# Mutations in a nanobody directed at sigma-70 region 2

The target is sigma-70 region 2 from Christensenella.

Target sequence: MDRGVYVNETKQQDKSKFFTQLCEPVIGSLYAYIRKNSNPSFLCNDIYQTTLMLAYENINSLRDEKKFKSWIFTIGRREIVRFNKRYKKEFFIDDVFPERSENLIPRDADIRSLEEQILLEEEKEKVARWLSRLSAADKQFLKYYYYDERTYAEISDIMHIKQGTLRVMHHRILKRLEKIAKGDEYGK

Starting nanobody, numbered sequentially along the chain: QVQLVESGGGLVQAGGSLRLSCAASGSVSSIFRAGWYRQAPGKQREVVATSDYFGSTNYADSVKGRFTISRDNDKNTVDLQMNNLKPEDTADYYCRARIVLDDGSLSDYWGQGTQVTVSS

Computed backbone of the complex, before any changes:
Amino acid sequence: MDRGVYVNETKQQDKSKFFTQLCEPVIGSLYAYIRKNSNPSFLCNDIYQTTLMLAYENINSLRDEKKFKSWIFTIGRREIVRFNKRYKKEFFIDDVFPERSENLIPRDADIRSLEEQILLEEEKEKVARWLSRLSAADKQFLKYYYYDERTYAEISDIMHIKQGTLRVMHHRILKRLEKIAKGDEYGK
Amino acid sequence: QVQLVESGGGLVQAGGSLRLSCAASGSVSSIFRAGWYRQAPGKQREVVATSDYFGSTNYADSVKGRFTISRDNDKNTVDLQMNNLKPEDTADYYCRARIVLDDGSLSDYWGQGTQVTVSS
């Protein structure tokens, strides 16, 4: 047993440095692989970040550093499949409600409160702080939908994204905003 | 294509604080590594603080305990909180980042700098 490796640095700093060194030569190709295989394409950053987090959390199970690239790509491939599949399963919506399909997002009380706050003038500084934590594409969608009052059909033409994908994107953005708003409410 | 833009510099009294911010724009997917460097007139550029994606940080001995680097991977920003500033901290401060681009390539970028002046 080698207790000398517990020197003055924290175990988290050592793990982070070790992982970063292994990851740097492959991070660009990993991102490119995930981007090419994300469907819809906006899942890319979530899949990428989740892949890195899972790899980081599990790096101590890697027995041979020379296998790091194949190991992290295996994690990436699994997360690609899981995200793409879950996304389609959770948001497969038949065409029962075509005119009001943009309202097929589950509207619990928390989501309704969030949507009301997005539109209220007196909340706009708070909403601006929330929006500052979103990607440019997500902010642009929210602008079109809530402030410009465009339909999914109109946004689909502007952003070149199919309406079904926009509905799922919308739900994901609202869940992300819900988490951000809850964090802001607790002062964190 | 990719730009690193620093802000937050200026004139401050000794013992004061400043927060520098570095924002990456353009075809940026993520900042893999980032750091702040500084250069006083007539001197070589030196590392002040670095941060990797998963939170490992390193600081120059001269700033340890006074400066804190932080990053926001969702907004692609890297900040340097500078407390208890001393006249010897006077320099041009530069952001450097190793960035994963949208096409998957990995490259280093430098910002154009922001001036910090600490008066006694």

All structures and outcomes reported here are model predictions, and none has been measured experimentally.

## 1. F32L/S56A

The F32L/S56A mutant shows a drop in predicted affinity. In the starting binder, Phe32 of CDR1 rests against target Thr20, Cys23, Glu24 and Ile27, while Ser56 of CDR2 hydrogen-bonds to target Gln13 and Ser16. The mutant cannot be placed reliably. Leucine may cover less surface than the aromatic ring, but the two effects are not separated.

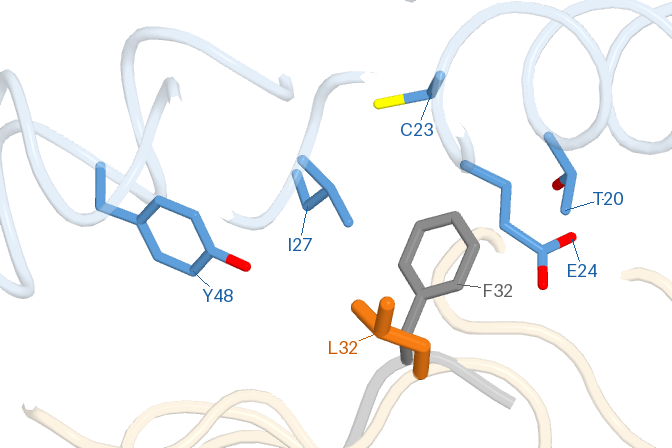
F32L overlaid on the earlier pose, with the old side chain gray, the new one orange, and target Thr20, Cys23, Glu24, Ile27 and Tyr48 blue. Here and below, any dashes link polar atoms that lie close in one sampled model; the text follows the consensus of the predictions, so the two can differ.

## 2. D103N

The predicted consequence of D103N is roughly preserved binding. Binder Asp103 in CDR3 only grazes target Ala32 and Arg35, and asparagine grazes just Ala32. Elsewhere, binder Ser56 gains contact with target Lys17. The peripheral charge appears dispensable, and the starting design is retained.

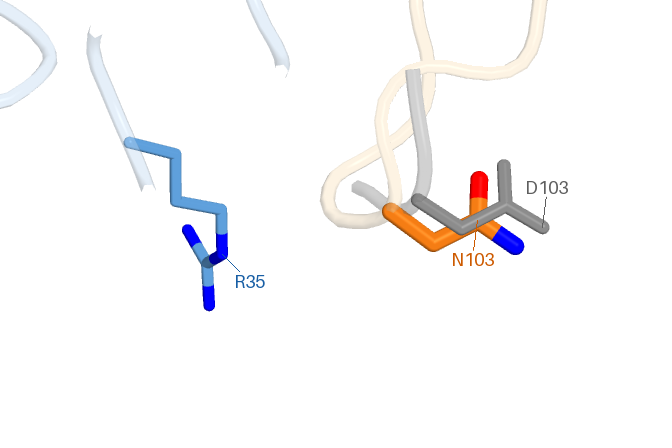
D103N beside target Arg35.

## 3. S56A/S107N

With S56A/S107N applied, binding is predicted to be enhanced, and this mutant becomes the best design so far. Binder Ala56 gives up serine's hydrogen bond to target Gln13, keeps the backbone bond to Ser16, and lies against Gln13, Ser16 and Lys17. Binder position 107 in CDR3 makes no lasting target contact before or after. A snug methyl group is therefore the likelier explanation, although neither mutation is tested alone.

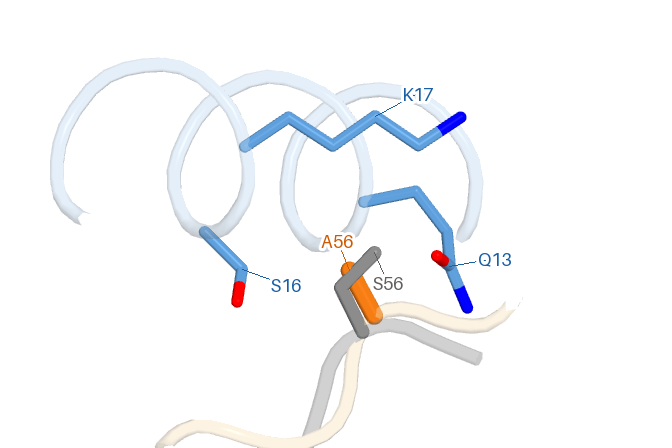
S56A beside target Gln13, Ser16 and Lys17.

## 4. F32L/F54R

The binder bearing F32L/F54R is expected to engage the target far less tightly than the best design so far. Binder Phe54 in CDR2 normally sits among target Phe19, Leu52, Met53 and Tyr56, but the mutant has no dependable pose. Arginine would bring charge into this hydrophobic patch while leucine removes the binder's ring at position 32. Either could contribute.

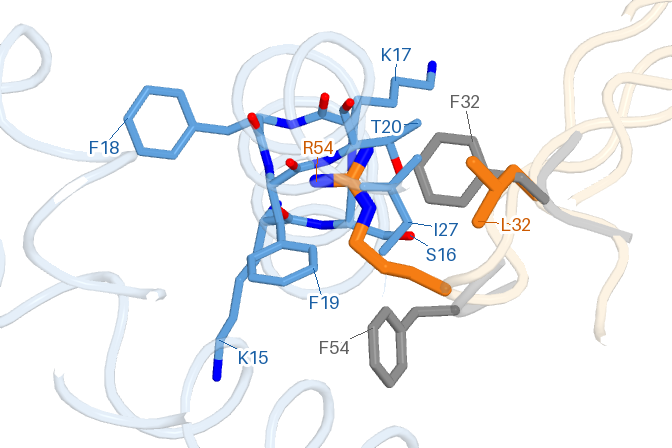
F32L/F54R overlaid on the earlier pose, near target Ser16, Phe19, Thr20 and Ile27.

## 5. D52L/A56R

Applied to the best design so far, D52L/A56R strongly disfavors modelled binding. Binder Asp52 in CDR2 hydrogen-bonds to target Ser16 and Thr20, which a leucine side chain cannot do. Arginine may also crowd target Gln13, Ser16 and Lys17, where alanine fits. The mutant's placement is uncertain, so both explanations remain inferences.

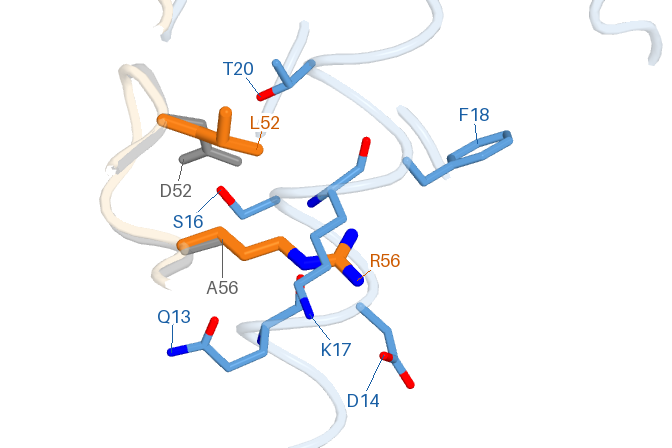
D52L/A56R overlaid on the earlier pose, near target Gln13, Ser16, Lys17 and Thr20.

## 6. D52F

For D52F, predicted affinity is sharply down. This single mutation replaces the binder carboxylate that pairs with target Ser16 and Thr20, and no trustworthy complex emerges. These hydroxyl-bearing residues probably suit a compact hydrogen-bond acceptor much better than a bulky nonpolar ring.

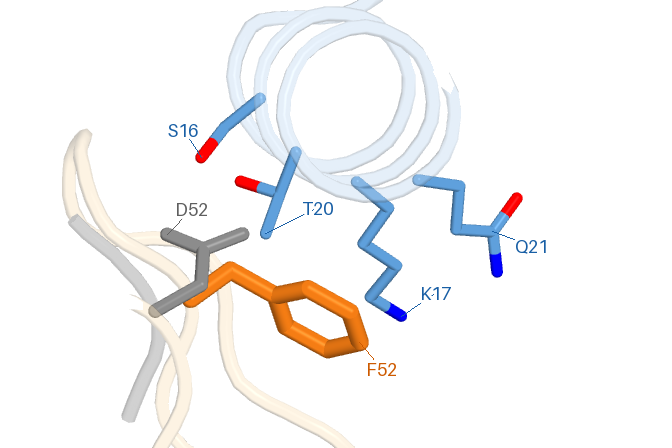
D52F beside target Ser16, Lys17, Thr20 and Gln21.

## 7. L106F

The computed consequence of L106F is essentially unchanged binding. Binder Leu106 in CDR3 contacts target Ile27, and phenylalanine reaches Glu24 as well. However, binder Arg98 loses its packing against Glu24, so gain and loss may cancel. Leucine is retained.

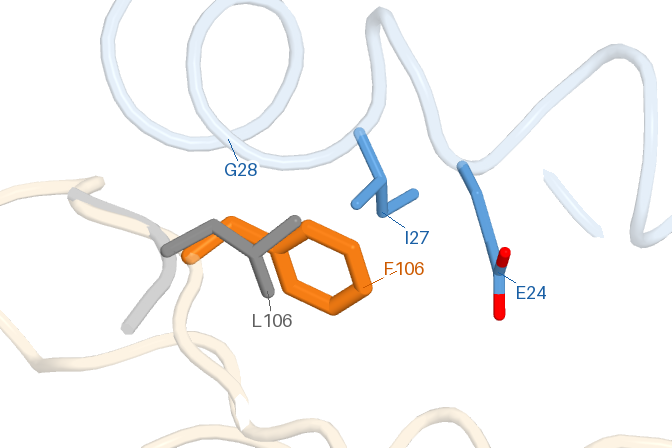
L106F beside target Glu24, Ile27 and Gly28.

## 8. D52E/F54Y

With D52E/F54Y applied, binding is predicted to be greatly reduced. Although both mutations are conservative, the binder finds no well-defined position. Glutamate may be too long to reproduce the hydrogen bonds to target Ser16 and Thr20, and tyrosine's hydroxyl may be poorly accommodated in the hydrophobic patch around target Phe19.

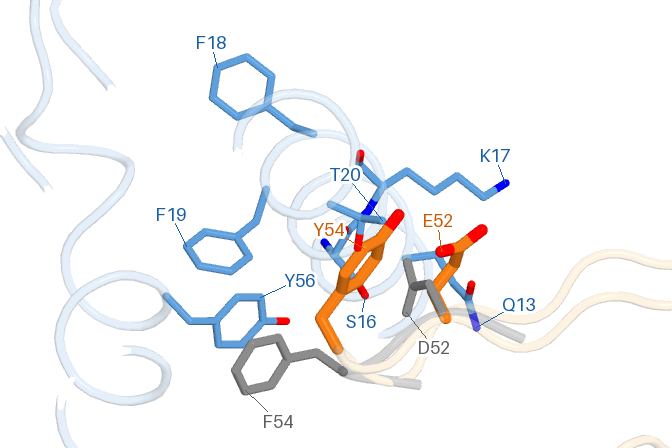
D52E/F54Y overlaid on the earlier pose, near target Ser16, Phe19, Thr20 and Tyr56.

## 9. F54K

The binder bearing F54K is modelled as holding the target far less tightly than the best design so far. Changing binder Phe54 alone is enough to leave the complex uncertain. Lysine presumably cannot replace the ring's packing against target Phe19, Leu52, Met53 and Tyr56, and burying its charge there would be costly.

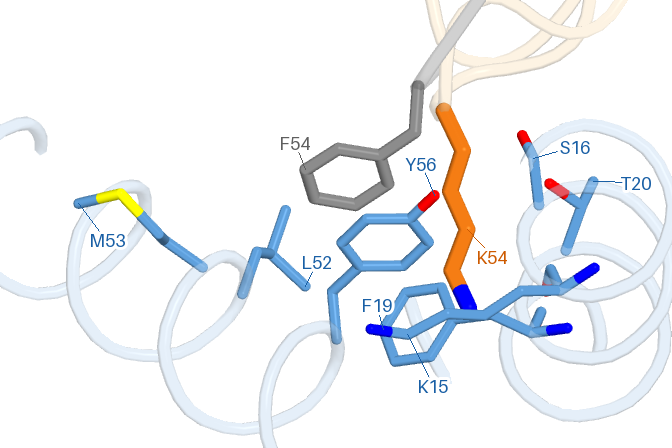
F54K overlaid on the earlier pose, near target Phe19, Leu52, Met53 and Tyr56.

## 10. R33Y

Introduced into the best design so far, R33Y heavily disfavors predicted binding. Binder Arg33 in CDR1 lies against target Thr20 and forms a salt bridge with Glu24. The mutant yields no credible pose, plausibly because neutral, rigid tyrosine supplies neither the charge nor the flexible reach of arginine.

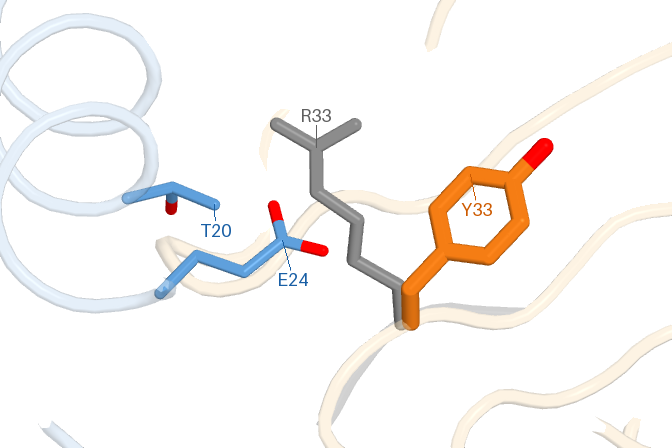
R33Y overlaid on the earlier pose, near target Thr20 and Glu24.

## 11. D52E/F54M

The D52E/F54M mutant registers a steep fall in computed affinity. Its contacts cannot be assigned with confidence. Methionine keeps binder position 54 hydrophobic but lacks a flat ring, while glutamate may again disturb the bonds to target Ser16 and Thr20. Because D52E accompanies both F54M and F54Y, tolerance for either residue at position 54 remains unknown.

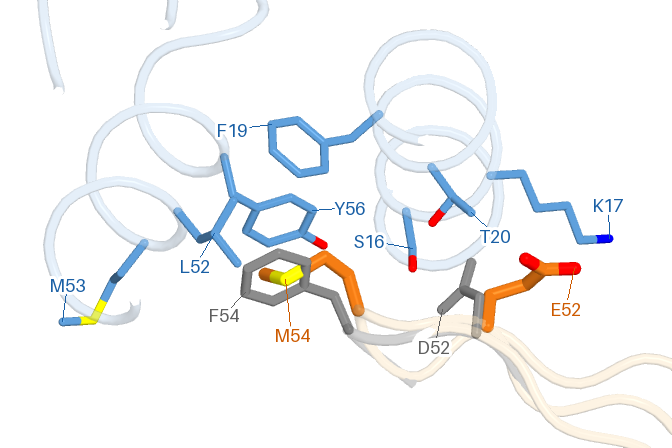
D52E/F54M overlaid on the earlier pose, near target Ser16, Phe19, Thr20, Leu52, Met53 and Tyr56.

## 12. D102W

The predicted consequence of D102W is strengthened binding, and the mutation is carried forward. Binder Asp102 in CDR3 makes a backbone hydrogen bond to target Arg35, whereas tryptophan packs against that residue. A broad indole ring suits arginine, possibly through a cation–π interaction. This apparently outweighs the loss of a hydrogen bond between binder Ser29 and target Tyr31.

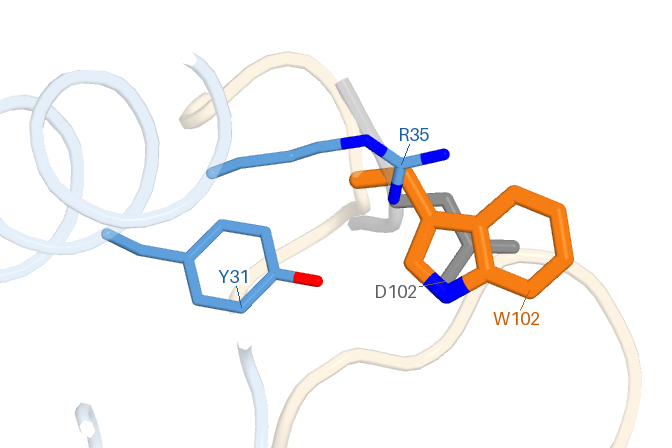
D102W beside target Tyr31 and Arg35.

## 13. S29M/G104F

With S29M/G104F applied, binding is expected to be reduced. Beforehand, binder Ser29 in CDR1 contacts target Tyr31, and Gly104 in CDR3 only skims target Gly28, Ser29 and Ala32. The mutant adopts a different pose, with Met29 against target Leu177 and Phe104 against Leu131, Lys139 and Leu142. The larger hydrophobic side chains may fit the original site poorly, and neither is kept.

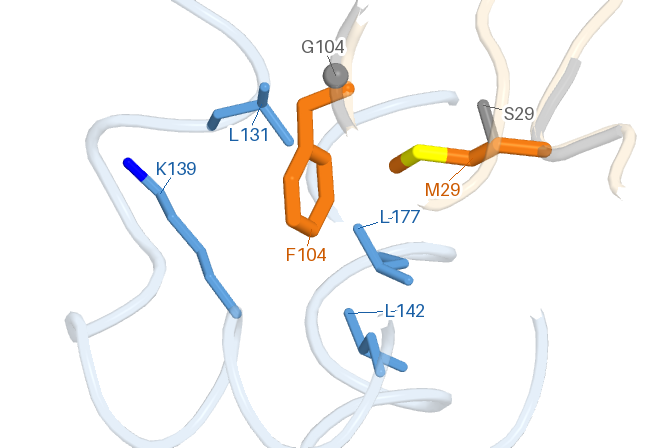
S29M/G104F with the old binder overlaid on the new pose, near target Leu131, Lys139, Leu142 and Leu177.

## 14. S29A

The binder bearing S29A is predicted to engage the target far more tightly than the best design so far, which it replaces. Like serine, binder Ala29 contacts target Tyr31, and binder Trp102 now reaches that ring too. The serine had already lost its hydrogen bond to Tyr31, so removing the hydroxyl may allow better nonpolar packing. These modest contact changes do not fully explain so large a gain.

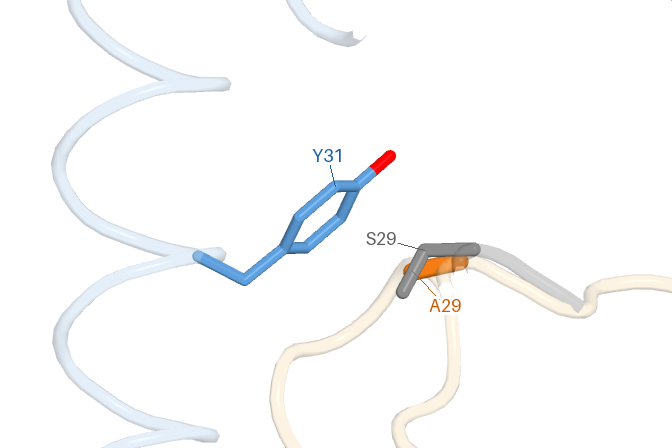
S29A with the old binder overlaid on the new pose, beside target Tyr31.

## 15. V100H

Applied to the best design so far, V100H strongly disfavors computed binding. Binder Val100 in CDR3 nestles against target Ile27 and Tyr31, and the mutant has no convincing placement. Histidine is probably too large and polar for this spot, and valine stays.

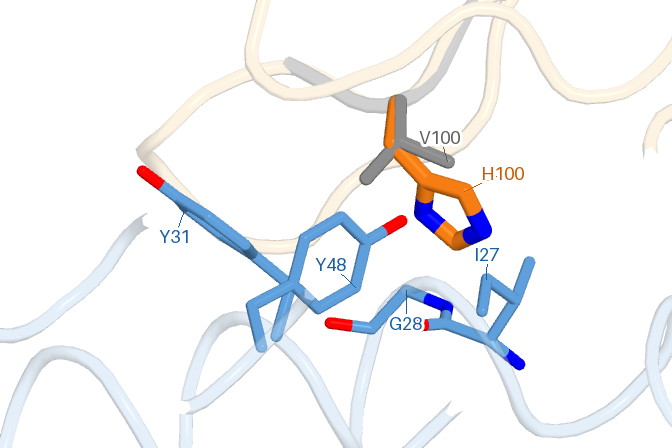
V100H overlaid on the earlier pose, near target Ile27, Gly28, Tyr31 and Tyr48.

## Final design and target preferences

The best design overall carries S29A/S56A/D102W/S107N. Its predicted binding is far better than that of the starting nanobody, and its interface is modelled with moderate confidence.

Final sequence: QVQLVESGGGLVQAGGSLRLSCAASGSVASIFRAGWYRQAPGKQREVVATSDYFGATNYADSVKGRFTISRDNDKNTVDLQMNNLKPEDTADYYCRARIVLWDGSLNDYWGQGTQVTVSS

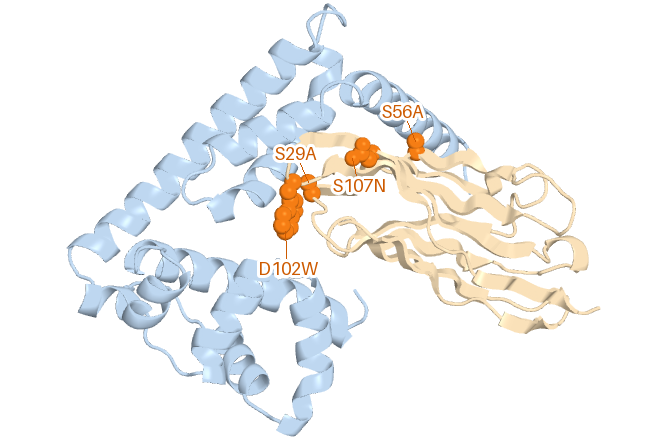
The final complex, with the target pale blue, the binder pale orange and the side chains that differ from the start as orange spheres.

On this helical surface, the predictions favor a binder that combines hydrophobic packing with closely matched polar contacts. Single mutations support keeping Phe54 for the patch of target Phe19, Leu52, Met53 and Tyr56, Asp52 for target Ser16 and Thr20, Arg33 for target Glu24, and compact Val100 for target Ile27 and Tyr31. The ring of binder Phe32 probably matters too, although it is changed only alongside other residues. Binder Ser30, Tyr53, Thr57 and Arg98 make contacts whose importance is untested.

Around this core, the predictions favor a small alanine at binder position 29 and tryptophan at 102, both against target Tyr31, with the indole also on Arg35. Alanine at 56 is favored in combination with Asn107, while D103N and L106F offer no clear benefit. The predictions argue against positive charge at binder position 54, a bulky replacement for Asp52, loss of the Arg33 salt bridge, histidine at 100, and enlarging positions 29 and 104 together.